# Editing a minibinder against prefoldin subunit beta

Our target was prefoldin subunit beta from Candidatus Aenigmatarchaeota archaeon.

Target sequence: MSELENLIGHLQMQNQQLQSLMMQKQTLMMQSKEIEKALEHVELATDDIYRSVGPILIKTSASDVKSQLEEEKEELDIKIKTLESQEKRLKDKLKENQEKIQNMMPAGQGG

Starting minibinder: SREERERILRRLAARREELRRELEAGEVSPERRGFLYTELVLVRARRALAQPGRDLAAARRYAERLREMIRRGEASPEQKEEARALFEEIARS

Predicted starting complex, target first:
Amino acid sequence: MSELENLIGHLQMQNQQLQSLMMQKQTLMMQSKEIEKALEHVELATDDIYRSVGPILIKTSASDVKSQLEEEKEELDIKIKTLESQEKRLKDKLKENQEKIQNMMPAGQGG
Amino acid sequence: SREERERILRRLAARREELRRELEAGEVSPERRGFLYTELVLVRARRALAQPGRDLAAARRYAERLREMIRRGEASPEQKEEARALFEEIARS
Repeated sequence: MSELENLIGHLQMQNQQLQSLMMQKQTLMMQSKEIEKALEHVELATDDIYRSVGPILIKTSASDVKSQLEEEKEELDIKIKTLESQEKRLKDKLKENQEKIQNMMPAGQGG
Repeated sequence: SREERERILRRLAARREELRRELEAGEVSPERRGFLYTELVLVRARRALAQPGRDLAAARRYAERLREMIRRGEASPEQKEEARALFEEIARS
């Protein structure tokens, strides 16, 4: 199998991988945005949630929900950034392979 | 004690940022990724116990995640020992 055929195959594979990464990232970004909206509502509606227990006021539930949402958002944001790093490297590899293919056809007018 | 708590929280925050940066770079092996996520969960659990008001509900959730990570073989021997100490602290609470 020729080196050119191998590079063309790699290019097609990398484009499919790139599309898959972009779709995954878009899904995670949508989920992260939904969590961000939920955090805004928790903070606006429940800056301080107090329940009376006799003469004592106890801060409750809003803090627990906020903690869970912050944890979920952090994990999503890490995954999003990971995918962005992988996307950038894959785009760089795509550029390198395109240049290699062009260098294999400079006299033939690749187009 | 308040000053000591604040030092612990600052150290945990700095460690969390360090872990995040390595994870976000996207070039870690699956084994290293498992280690980093296990460490991140340990940091979150310690933060939950160190903050004012001690968030035991969060600490228990993180303990369950750590037990799963240990069962999957994602934790180093040192992380397993740290997790066991954490489980004992939570059980005493």

Nothing here was measured in the laboratory: all structures and binding effects are computational predictions.

## Round 1: R61Y

According to the prediction, R61Y made the binder worse at holding the target. Arg61, on the binder's third helix, had formed salt bridges with target Asp64 and Glu71 and packed against Gln68. With tyrosine, no reliable binding arrangement emerged, perhaps because a neutral ring cannot replace a positive charge between two acids.

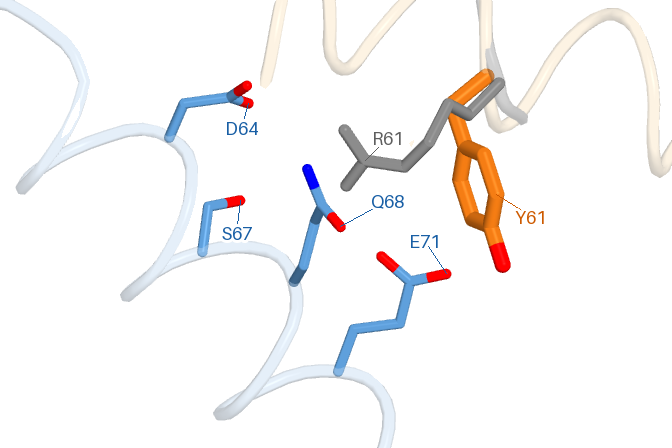
R61Y overlaid on the earlier pose near target Asp64, Ser67, Gln68 and Glu71, with the old side chain gray, the new one orange and target residues blue. Dashes in these pictures mark polar contacts in a single prediction; some don't hold up in repeat predictions, and the text doesn't count them.

## Round 2: E24R

Against the best design so far, E24R was predicted to leave a far poorer binder. Glu24, on the binder's first helix, had rested against target Ile78 and Lys81, with a backbone hydrogen bond to Ser85. The arginine variant could not be placed with confidence. A positive charge beside Lys81 was plausibly unwelcome.

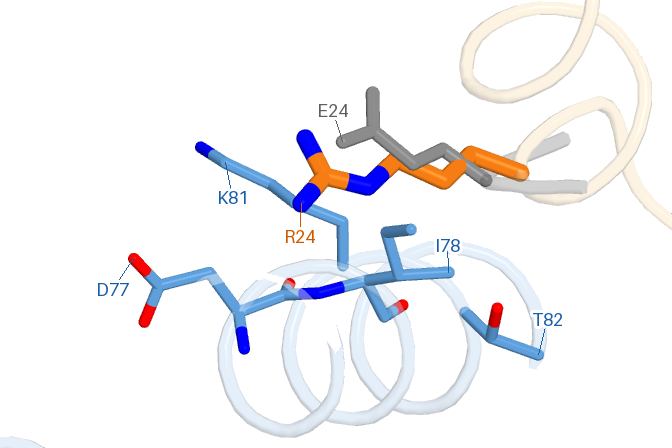
E24R overlaid on the earlier pose, with target Asp77, Ile78, Lys81 and Thr82.

## Round 3: R61E

After R61E, the modelled binder held on much more loosely, with no convincing pose. Where arginine had paired with target Asp64 and Glu71, we now had a third acid, probably trading attraction for repulsion.

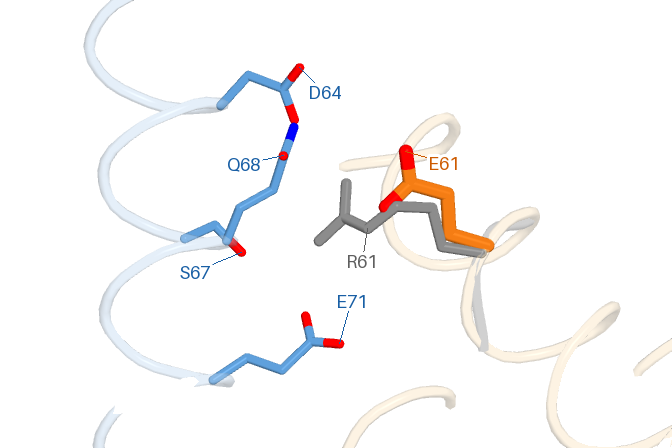
R61E overlaid on the earlier pose, with target Asp64, Ser67, Gln68 and Glu71.

## Round 4: R16L

With R16L, the complex was expected to form less readily. Arg16, on the binder's first helix, had made a salt bridge to target Glu74. Leucine has no charge to offer, which may explain why the binder's placement became uncertain.

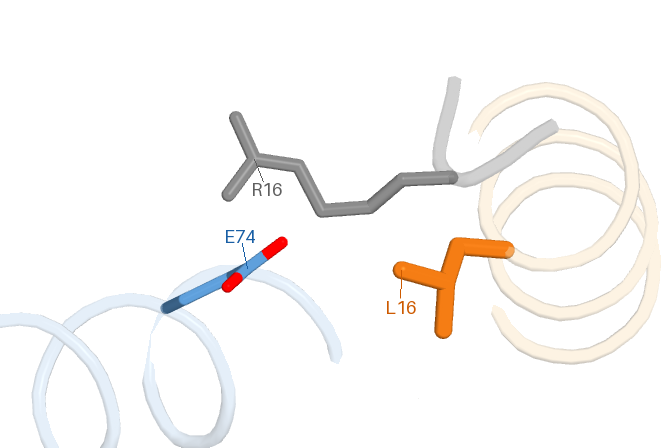
R16L beside target Glu74.

## Round 5: Y37L

Introducing Y37L lowered the predicted affinity. Tyr37, on the binder's second helix, had only grazed target Ile78 and Lys79, yet leucine left no dependable pose. Such light contacts hardly explain the loss, though the ring's bulk may have mattered.

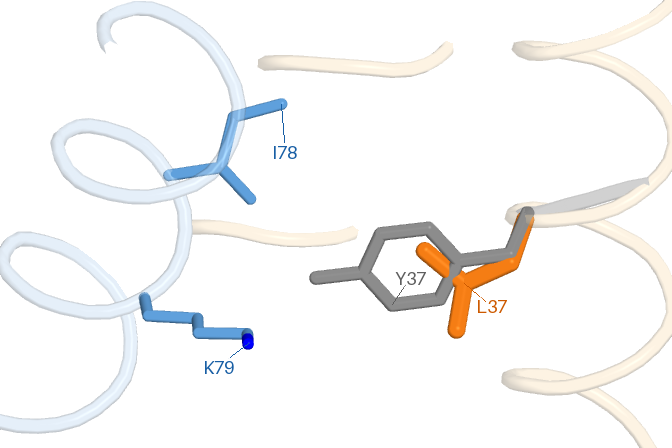
Y37L overlaid on the earlier pose, with target Ile78 and Lys79.

## Round 6: A25S and D55N

According to the prediction, A25S and D55N together made the binder better at holding the target, and both were carried forward. At the end of the binder's first helix, Ser25 kept alanine's backbone hydrogen bond to target Arg89. In a binder loop, Asp55 had sat close to another acid, target Asp64, whereas neutral Asn55 just brushed Ser63. Relief of repulsion is an appealing explanation, but neither edit was tested alone.

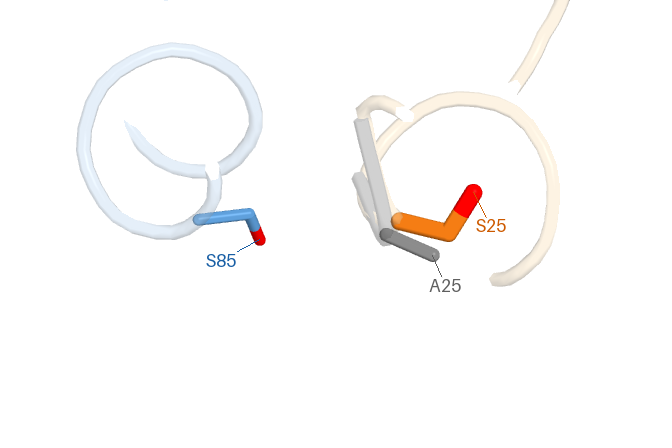
A25S beside target Ser85.

## Round 7: R65E

Against the best design so far, R65E was predicted to leave a much poorer binder. Arg65, on the binder's third helix, had formed a salt bridge with target Glu75. Reversing the charge presumably set acid against acid, and no trustworthy pose remained.

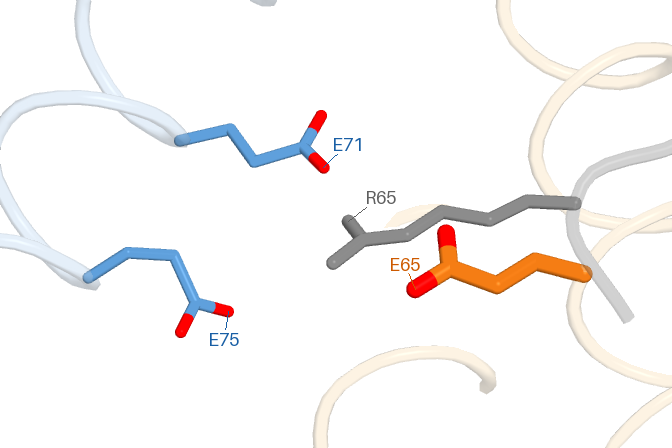
R65E with target Glu71 and Glu75.

## Round 8: E24R and R65K

After E24R and R65K, the binder was expected to hold on far more loosely. Binder Glu24 had lain against target Ile78 and Lys81, and Arg65 had paired with Glu75; now the whole arrangement was in doubt. Because E24R had been very costly alone, we could not judge the charge-preserving lysine.

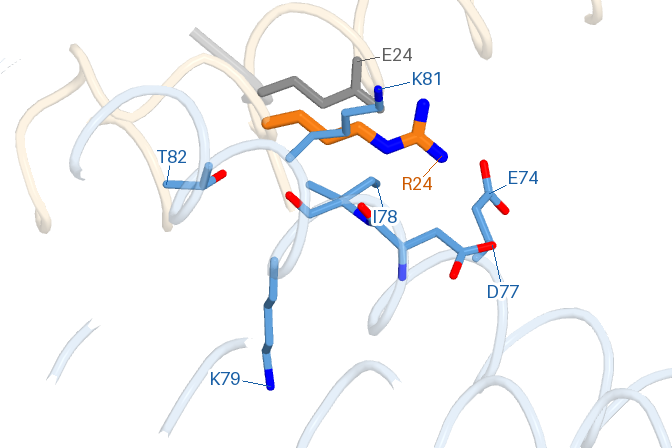
E24R overlaid on the earlier pose, with target Glu74, Asp77, Ile78, Lys79, Lys81 and Thr82.

## Round 9: R61H

With R61H, the computed complex formed far less readily. In the best design so far, binder Arg61 hydrogen-bonded to target Ser67, packed against Gln68 and made a salt bridge with Glu71. Histidine, shorter and mostly neutral, gave no secure placement, again suggesting a need for reach and charge.

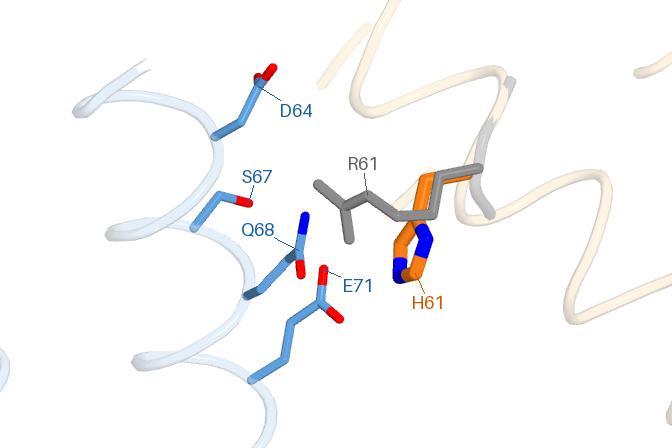
R61H overlaid on the earlier pose, with target Asp64, Ser67, Gln68 and Glu71.

## Round 10: S25A and E27G

Introducing S25A and E27G sharply lowered the predicted affinity. Binder Ser25 had made a backbone hydrogen bond to target Arg89, and Glu27, in the following loop, a salt bridge. Now Ala25 only skimmed Ser85 and Arg89, and Gly27 scarcely met Arg89. Alanine had supported that backbone bond in the starting design, so I would suspect the glycine, although it was not tested alone.

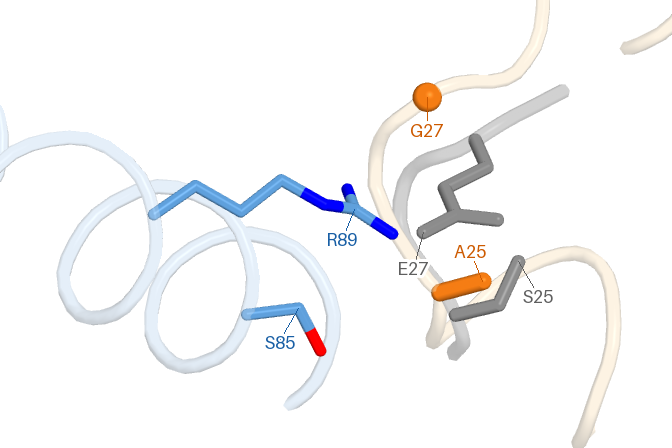
S25A and E27G with target Ser85 and Arg89.

## Round 11: Y37L and R44A

According to the prediction, Y37L with R44A made the binder far worse at holding the target. On the binder's second helix, Tyr37 had been leaning on target Glu75, while Arg44 packed against Glu71 and Glu75 and formed salt bridges with Glu74 and Glu75. The variant adopted a different pose, with Leu37 against target Leu11 and Gln12, and Ala44 glancing off Leu4. Together, the edits apparently removed the anchorage at the acidic patch.

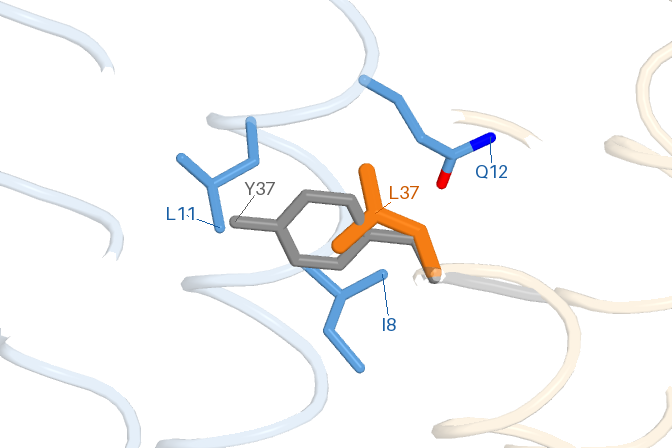
Y37L with the old binder overlaid on the new pose, beside target Ile8, Leu11 and Gln12.

## Round 12: R33K

Against the best design so far, R33K was predicted to leave a poorer binder. Arg33, on the binder's second helix, had made slight contact with target Thr82; lysine made no lasting contact. The charge was unchanged, and so small a contact explains little.

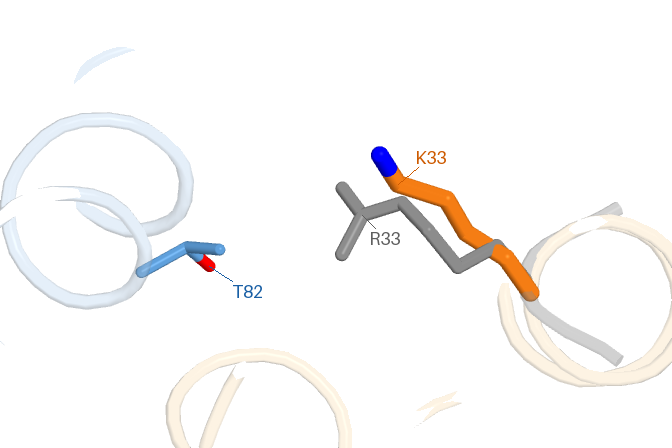
R33K beside target Thr82.

## Round 13: R65T

After R65T, the modelled binder held on more loosely. Short, neutral threonine lost the salt bridge to target Glu75 and found no stable replacement. Simply removing the positive charge thus seemed costly, though less so than reversing it.

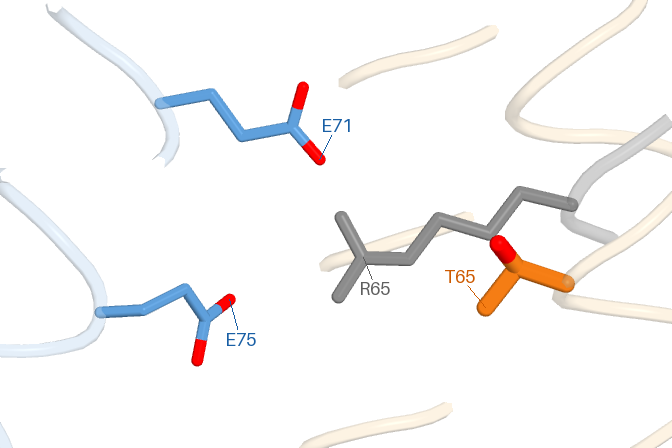
R65T with target Glu71 and Glu75.

## Round 14: R61Q

With R61Q, the complex was expected to form less readily. Glutamine hydrogen-bonded to target Gln68, but gave up arginine's hydrogen bond to Ser67 and salt bridge to Glu71. Polarity without positive charge was apparently not enough.

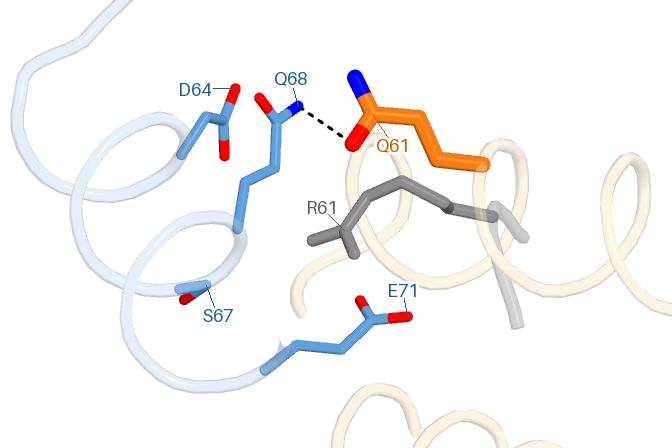
R61Q with target Asp64, Ser67, Gln68 and Glu71.

## Round 15: S25D and R61E

Introducing S25D and R61E lowered the predicted affinity. Binder Asp25 lost serine's backbone bond to target Arg89 and merely brushed Thr82 and Ser85. Glu61 kept none of arginine's contacts with target Ser67, Gln68 and Glu71. Backbone bonds from binder Glu24 to target Ser85 and from binder Gly26 to target Arg89 also vanished. R61E had already hurt alone, so the aspartate's share remained unclear.

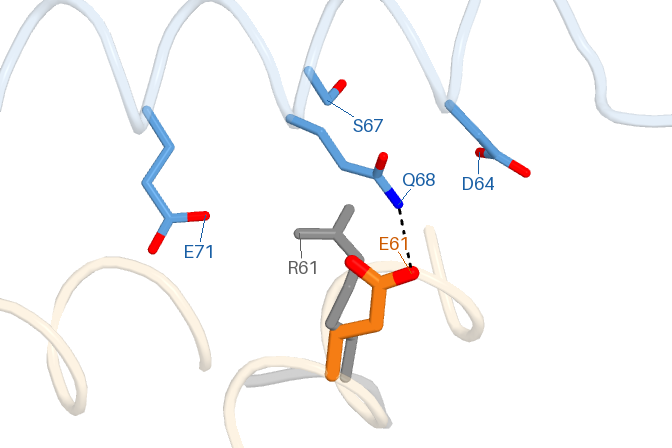
R61E with target Asp64, Ser67, Gln68 and Glu71.

## Round 16: Y62N

According to the prediction, Y62N made the binder better at holding the target, and it was carried forward. Tyr62, on the binder's third helix, had both packed against and hydrogen-bonded to target Glu71. Asparagine kept only the hydrogen bond. The contacts do not explain the gain, although a small amide might sit more easily among charged neighbours.

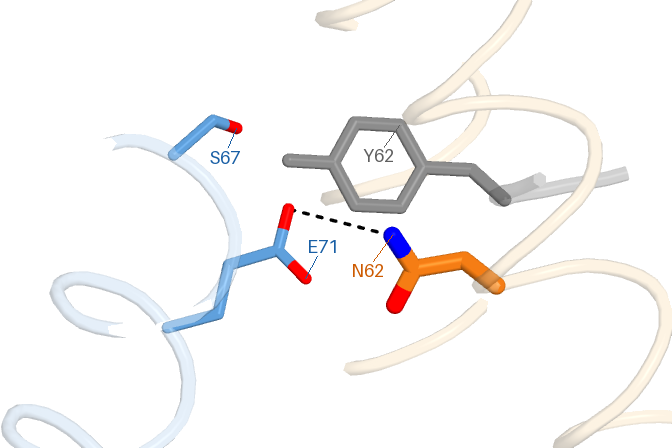
Y62N with target Ser67 and Glu71.

## Round 17: Y37W

Against the best design so far, Y37W was predicted to leave a better binder, and it was kept. Tyrosine had been only lightly touching target Glu75, Ile78 and Lys79; tryptophan packed against all three. Elsewhere, binder Glu27 stopped packing against target Arg89 but retained its salt bridge. A broad ring probably covered the isoleucine and its neighbours' carbon chains better, consistent with the smaller leucine faring worse.

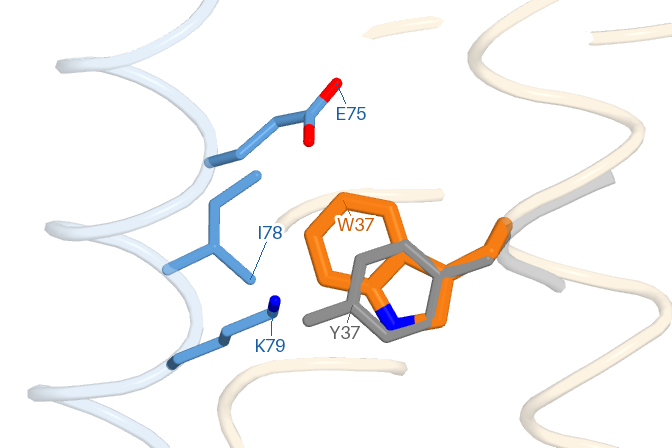
Y37W with target Glu75, Ile78 and Lys79.

## The final design

The best design overall carried A25S, Y37W, D55N and Y62N. It was predicted to bind far better than the start, with a confidently modelled interface.

Final sequence: SREERERILRRLAARREELRRELESGEVSPERRGFLWTELVLVRARRALAQPGRNLAAARRNAERLREMIRRGEASPEQKEEARALFEEIARS

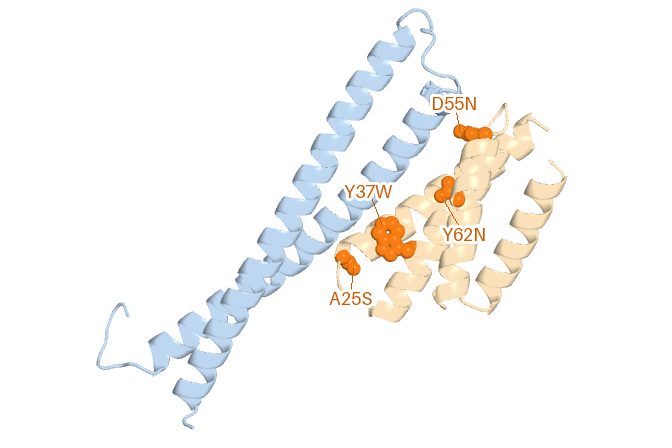
The final complex, with the target pale blue, the binder pale orange and side chains that differ from the start as orange spheres.

## What this target wants

So, what did the predictions favor? Along the acidic stretch of the target's helix, they favored long, positive binder side chains: Arg16 for Glu74, Arg44 for Glu74 and Glu75, Arg61 for Glu71, and Arg65 for Glu75. Nearby, neutral asparagine suited binder position 62 and, as part of a paired edit, position 55.

Around target Ile78, they favored packing, supplied by binder Arg20, Leu23, Glu24 and a large aromatic at 37. Farther along, the binder's backbone from Leu23 to Gly26 hydrogen-bonded to target Thr82, Ser85 and Arg89, while binder Glu27 answered Arg89's charge.

The predictions argued against neutralizing or reversing the arginines facing the acidic stretch, placing arginine at binder position 24 beside target Lys81, shrinking position 37 to leucine, or disturbing the turn that meets target Arg89. Even at the lightly engaged binder position 33, they preferred arginine to lysine.